Interviewer: What surface of the target does the binder cover?

Designer: A helical stretch and the loops near it, on a flavodoxin-like domain-containing protein from a Clostridiales bacterium. The binder is a 91-residue minibinder with three helices and a tail. All the structures and binding effects here come from a prediction model, not from laboratory measurement.

Interviewer: The target sequence is: MKVIIVYYTFGGETRKEAKRLAAELGVGTTLYEVREKKERSVLGSLFKGCYQAMRRKSSDIRTVSVNLGDYDRIIIGAPIWAEHPAPAFNAIVDHLPAGKEVELYFCSGSSGSETSKQGTIEMIEKKGCKVVSYRDVLTGKGLVKEKRTF

The binder starts as: QDKREALEEFFRLSAAFAFSAANFNESEKREFSRLAYKLFSKFARTASDLDEDEFDDKMQDLFDKVGAAMLKILKKRKRRRRRGGGGGFFQ

The two are predicted to dock like this:
């Protein structure tokens, strides 16, 4: 069984969860960090990034050097900006092959992603995939909480 | 009309996000709301005339200006103190 965790992170919290999950899953889990072609500064991205997330824009990401079709389990992680997945998540979804089961986790400080959840699932279903796990990972001060809603 | 409703929704979500991330007190929230409302009101007067791509471009420009307004308020607060470490704002 080949497992990949593919994720985007801006502040490092999504990477931290990816590493925690990979340790849980054990040897043979591939971690792949997606990067945008142009790095965001905090100031330049504060509201523009949130607007892009709310509009479901795909950001321009660096070439993905793995083929997601080679994996039996695909786990996608991203931060939540303005209650929506960051734009690089949408770019990862653009790379999904049909016929895959997909597991999702989203990192946020406190609010999670409930208002965008159905739209996100529909976006993945449009790729011919099925969401089989969905978690909000709350990374707020002093706590990490998971919200499983399946 | 749908554009105006979308504009108001984006403003509310962005303000809630900014207030939480910046931990504004009530005076700072009012100052930000006044500045942001002024910017959104100016844009709203012409928004119905824009096509989809023009609307997206202008909205992104508008959000850059709103971000600058937020920064202006933060700079007034922190003139005499070292900048603290940032939180995991964008995770």
């Amino acid at each position: 069984m080949k497992v990949i965790i593919v994720y985007y992170t801006f502040g490092g919290e999504t990477r931290k969860e990816a590493k925690r999950l990979a340790a849980e899953l054990g040897v043979g889990t591939t971690l792949y960090e997606v990067r945008e072609k142009k790095e965001r500064s905090v100031l330049g991205s504060l509201f523009k990034g949130c607007y892009q997330a709310m509009r479901r824009k795909s950001s321009d990401i660096r070439t993905v050097s793995v083929n997601l079709g080679d994996y039996d389990r695909i786990i996608i992680g991203a931060p939540i900006w303005a209650e929506h997945p960051a734009p690089a998540f949408n770019a990862i979804v653009d790379h999904l092959p049909a016929g895959k089961e997909v597991e999702l986790y989203f990192c946020s400080g406190s609010s999670g992603s409930e208002t965008s959840k159905q739209g996100t699932i529909e976006m993945i279903e449009k790729k011919g995939c099925k969401v089989v796990s969905y978690r909000d990972v709350l990374t707020g001060k002093g706590l990490v909480k998971e919200k499983r809603t399946f | 009309q749908d554009k105006r409703e979308a504009l108001e929704e984006f403003f509310r979500l962005s303000a809630a996000f900014a207030f939480s991330a910046a931990n504004f007190n009530e005076s700072e929230k009012r100052e930000f709301s006044r500045l942001a409302y002024k910017l959104f009101s100016k844009f709203a007067r012409t928004a119905s005339d824009l096509d989809e791509d023009e609307f997206d471009d202008k909205m992104q420009d508008l959000f850059d200006k709103v971000g600058a307004a937020m920064l202006k308020i933060l700079k007034k607060r922190k003139r005499r103190r070292r900048r603290g470490g940032g939180g995991g704002f964008f995770q």

The first design makes the changes M59Q/L71F in the binder's third helix. What do the old residues touch?

Designer: That can't be said, because the starting binder has no reliable placement on the target. With these changes it is less likely to bind, by the model. It still has no reliable placement, so contacts can't explain the drop. The start remains the reference, the best design so far and the one the next changes are made on.

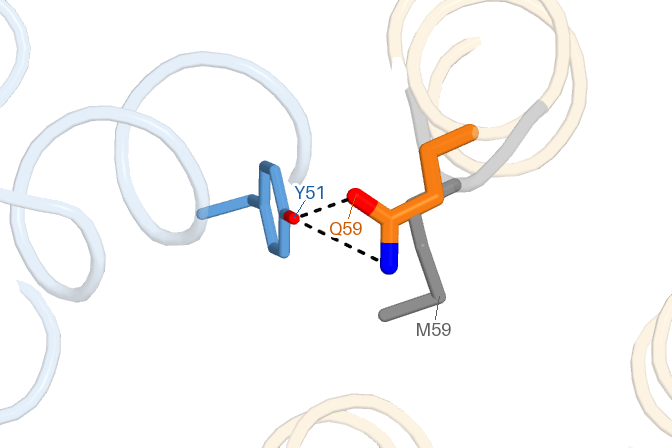
M59Q near target Y51, with the old side chain in gray, the new one in orange and target residues in blue. Dashes in these pictures mark polar contacts in a single prediction; the discussion ignores those that don't recur across predictions.

Interviewer: What about F90V, in the tail?

Designer: Binder F90 has no known partner either. The change is predicted to be tolerated, with about the same result as the reference. The binder's position stays uncertain, and valine isn't kept.

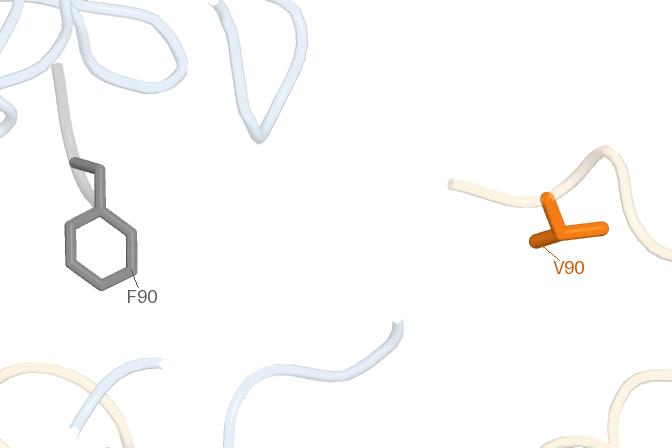
F90V, with the old binder laid onto the new pose and no target residue close enough to draw.

Interviewer: Next is L13F/V66L, in the first and third helices.

Designer: Again, neither old residue has contacts to go by. The pair is computed to be favorable, and the binder now takes a defined position. Its F13 rests against target C50, M54 and A82, and its L66 against target F47. Larger nonpolar side chains may help it settle on this greasy patch, though I can't divide the credit between them. This becomes the reference.

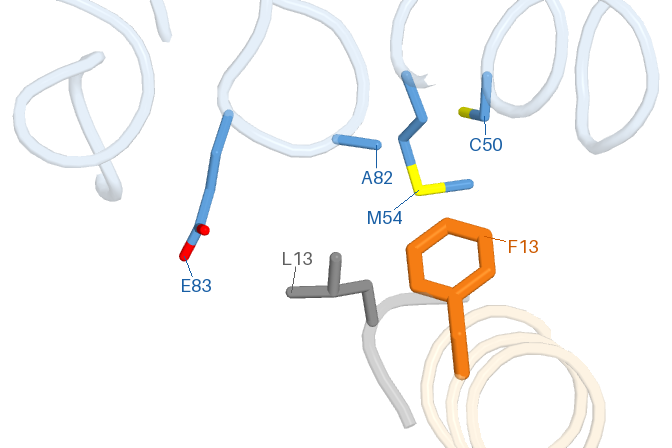
L13F with target C50, M54, A82 and E83.

Interviewer: And A6E/Q60D, which adds two acidic residues?

Designer: Binder A6, in the first helix, has no steady contact. Q60, in the third, lies against target K48 and Y51 and hydrogen-bonds to target Q52. The new design is more likely to bind, by the model, and both changes are carried forward.

E6 lies along target Y51 and R55, with a hydrogen bond to the tyrosine and a salt bridge to the arginine. Binder E52 and D56 give up their bonds to that spot. D60 forms a salt bridge with target K48. Elsewhere, binder E9 reaches target M54, binder F10 reaches target F47, and the backbone of binder F90 bonds to target W81. Acids plausibly suit these positive charges beside the nonpolar patch.

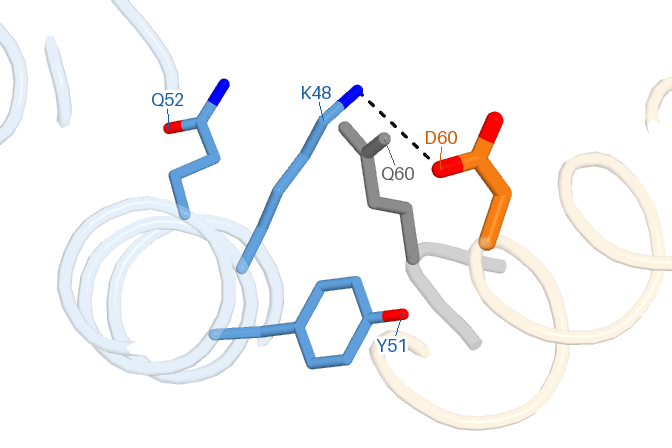
Q60D with target K48, Y51 and Q52.

Interviewer: How does M70V/G86W fare?

Designer: Binder M70, in the third helix, touches target L43 and F47, while G86 in the tail holds nothing steadily. The pair is predicted to be tolerated, with no real gain or loss. V70 keeps the methionine's partners, and W86 lies on target L43 and L46. Binder F63 picks up target G44, but binder F32 loses target F47. These effects may cancel, or the tail contact may be worth little. The reference stays.

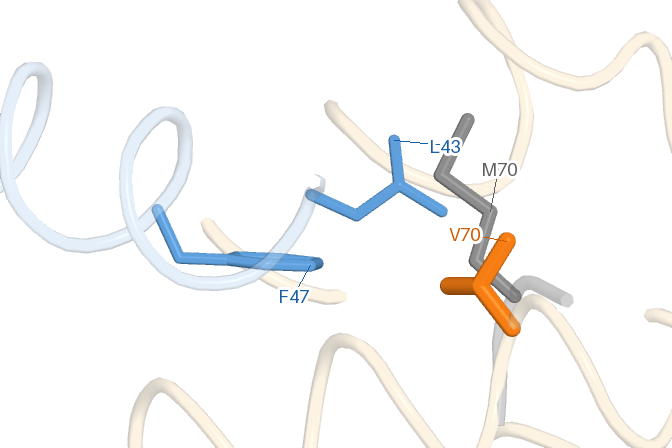
M70V with target L43 and F47.

Interviewer: F13L/F63Y restores the original leucine at 13 and adds a hydroxyl in the third helix.

Designer: In the reference, binder F13 sits on target M54, A82 and E83, and binder F63 on target F47, K48 and Y51. This combination is predicted to be advantageous, and it becomes the reference. L13 keeps the same partners, so an aromatic ring isn't required there. Y63 keeps its partners too and adds target G44. The binder shifts, bringing its A18 onto target F47 and its F89 onto target L43. Tyrosine may suit a site that is part nonpolar and part polar, but the leucine could equally be responsible.

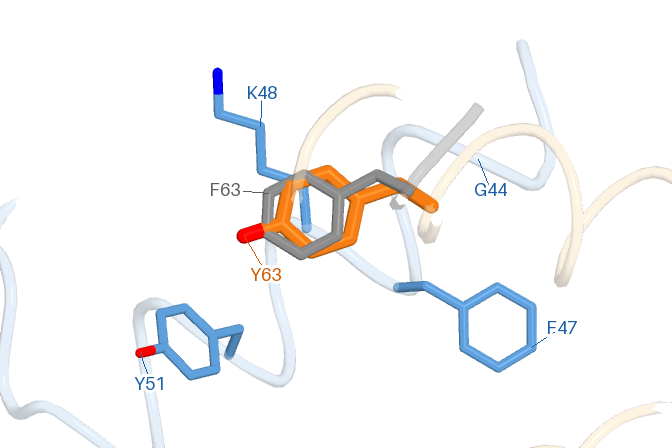
F63Y with target G44, F47, K48 and Y51.

Interviewer: What happens with R4K/F89K?

Designer: Binder R4, early in the first helix, has no steady partner. F89, in the tail, touches target L43 and L46. The model makes this design more likely to bind, so both lysines stay, although neither holds the target steadily. The binder shifts, and its F90 leaves target F10, L46 and W81. Meanwhile binder A21 gains a backbone-to-backbone hydrogen bond with target L143. Perhaps releasing the tail lets the first helix sit better, but neither change is tested alone.

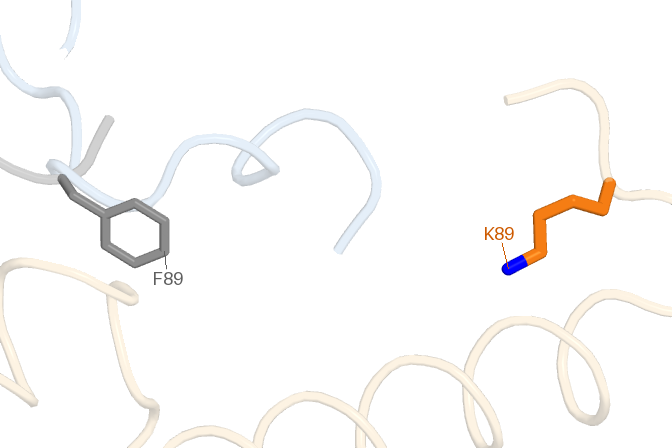
F89K, with the old binder laid onto the new pose and no target residue near enough to show.

Interviewer: Then R83S/Q91F, late in the third helix and at the tip of the tail?

Designer: Neither old residue has a lasting contact with the target. The pair is computed to be unfavorable and is dropped. S83 stays free, while F91 lands on target E13, P79, S108 and T139. The binder moves, and its A21 loses the backbone bond to target L143. Anchoring the tail there may pull the helices out of place, so added contacts needn't mean a better design.

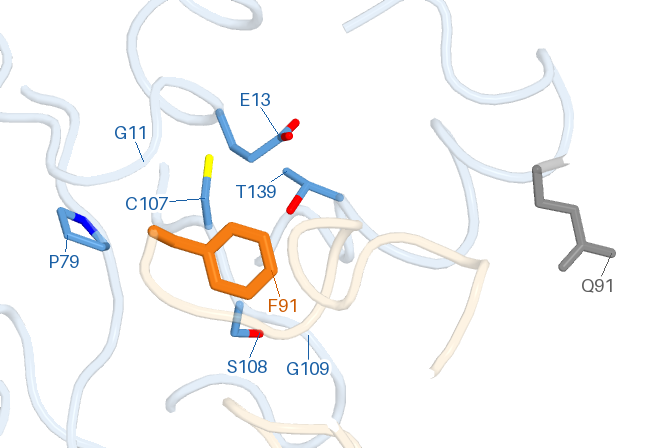
Q91F, with the old binder laid onto the new pose, among target residues including E13, P79, S108 and T139.

Interviewer: L66Y/L71Y puts two tyrosines in the third helix.

Designer: The binder's L66 touches target F47, and its L71 touches target L43. Replacing them is predicted to be severely damaging, and the leucines stay. Each tyrosine reaches the same partner, but the binder shifts. Its F10 loses target C50, and the bond from its A21 to target L143 goes. Bulky rings with polar tips probably fit poorly in this nonpolar packing, though either one could be the main cause.

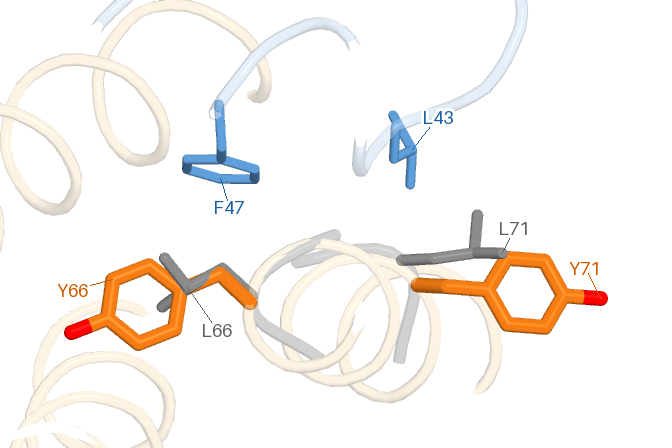
L71Y and L66Y with target L43 and F47.

Interviewer: What does A21G/R81M do?

Designer: Binder A21, in the first helix, makes that backbone bond with target L143. R81, in the third, has no steady partner. This design is far less likely to bind, by the model, which can no longer place it with confidence. Glycine can make the same backbone bond in principle, but it tends to destabilize helices, and that may be the trouble. A contribution from M81 can't be excluded. Neither change is kept.

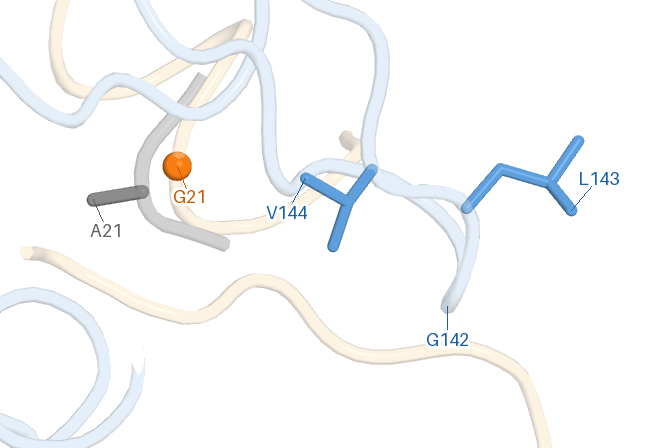
A21G with target G142, L143 and V144.

Interviewer: And A18L on its own?

Designer: Binder A18 is in the first helix, touching target F47. Leucine there is computed to be favorable and joins the reference. It spans target L46 and F47, taking over from binder F17, which leaves both. Binder F10 trades target C50 for F47, binder S14 picks up target C50, and binder F55 meets target Y51. This gain belongs to a single change. The longer nonpolar side chain probably fills space that alanine leaves open.

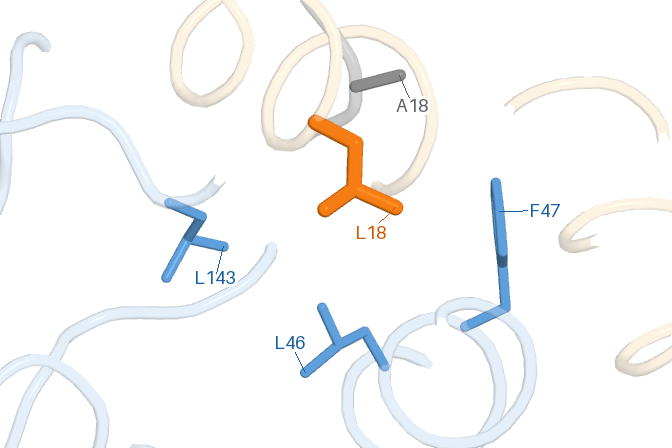
A18L with target L46, F47 and L143.

Interviewer: How about L13Y/F90S?

Designer: Binder L13 sits on target M54, A82 and E83, and F90 by now has no steady contact. The prediction is that the pair is strongly damaging, so it is discarded. Y13 has the same partners as leucine, S90 has none, and binder F55 loses target Y51. That hardly explains so large a drop. Phenylalanine fits at 13 in earlier designs, so I would suspect the hydroxyl more than the ring, but the serine may also matter.

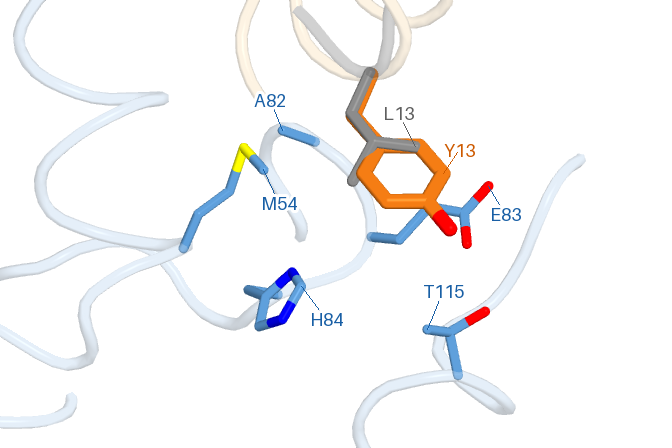
L13Y with target M54, A82, E83, H84 and T115.

Interviewer: Next, D60F/Q91L.

Designer: Binder D60 forms the salt bridge with target K48, and Q91 is free. By the model, the resulting design is much less likely to bind, and the reference is unchanged. F60 lies on target K48, Y51 and Q52 but can't pair charges. L91 touches target P79, C107 and S108 and makes a backbone bond with target F10.

The binder shifts, and its E6 loses the hydrogen bond to target Y51 and its packing on Y51 and R55. Binder D56 bonds to those two instead, and binder F10 reaches target R55. The lost charge pair, the anchored tail or both could be to blame.

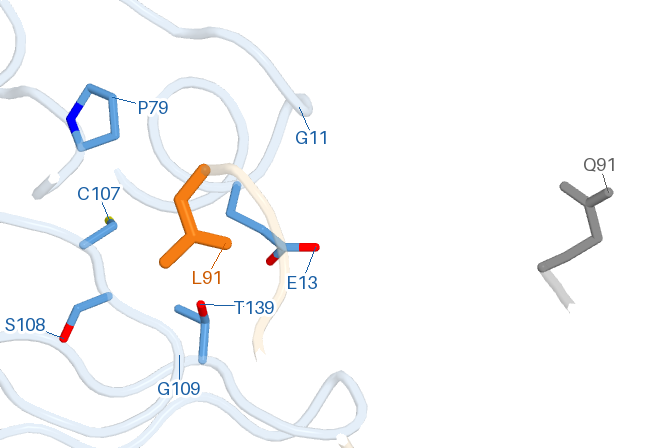
Q91L, with the old binder laid onto the new pose, among target residues including P79, C107 and S108.

Interviewer: L71I swaps one isomer for another. What follows?

Designer: Binder L71 rests on target L43. Isoleucine is computed to be unfavorable and isn't adopted. It makes no steady contact with the target, and binder F55 loses target Y51. Isoleucine branches closer to the backbone, so it may not reach as leucine does. With phenylalanine and tyrosine also appearing here in poorer designs, shape seems to matter as well as greasiness.

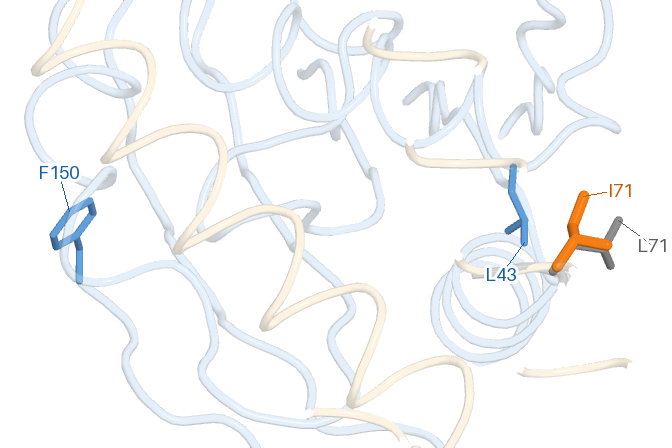
L71I with target L43 and F150.

Interviewer: And F17Y, in the first helix?

Designer: Binder F17 lies against target C50 and W81. Adding the hydroxyl is predicted to be very damaging, so phenylalanine stays. Y17 keeps target W81 but exchanges C50 for A82, and the binder shifts. The likely reason is that a snug, mostly nonpolar site has no good place for a polar tip.

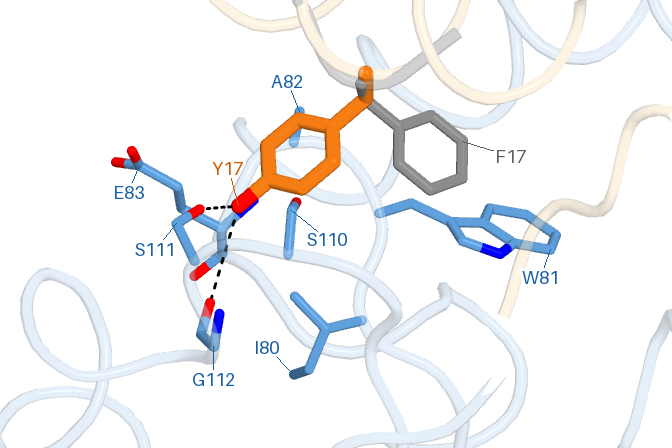
F17Y with target I80, W81, A82, E83 and S110.

Interviewer: Which design is best overall?

Designer: The one that A18L completes. Relative to the start it carries R4K/A6E/A18L/Q60D/F63Y/V66L/F89K. It is far more likely to bind, by the model, and its interface is predicted with confidence.

Its sequence is: QDKKEELEEFFRLSAAFLFSAANFNESEKREFSRLAYKLFSKFARTASDLDEDEFDDKMDDLYDKLGAAMLKILKKRKRRRRRGGGGGKFQ

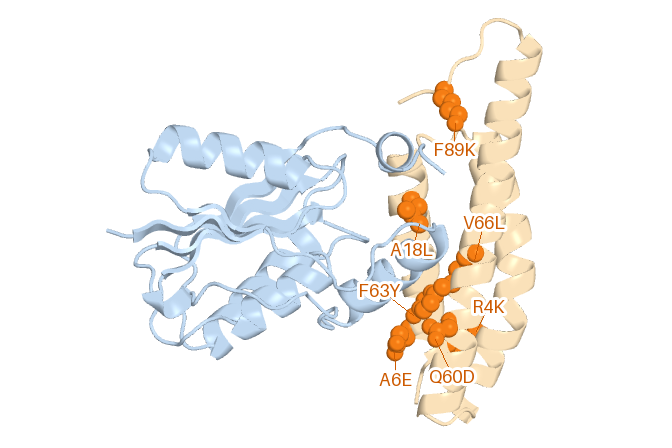
The whole final complex, with the target in pale blue, the binder in pale orange and side chains that differ from the start as orange spheres.

Interviewer: So what does this target want from a binder?

Designer: The predictions favor nonpolar cover for its helical patch, centered on target F47. Binder F10, S14, L18, F32, Y63, L66 and M70 all meet that residue. Leucine at binder 18 and phenylalanine at 17, against target C50 and W81, have the clearest support, along with leucine at 71 against target L43. Binder L13 covers target M54 and A82, binder F55 and M59 lie on target Y51, and binder A21 rests on target L143.

At the charged edge, the predictions favor acids, with binder E6 facing target Y51 and R55 and binder D60 facing target K48. They argue against tyrosine at binder 17 and isoleucine at 71. Less certainly, because these come from paired changes, they argue against tyrosine at 13, 66 or 71, glycine at 21, an aromatic ring at 60, and a greasy residue at the tip of the tail.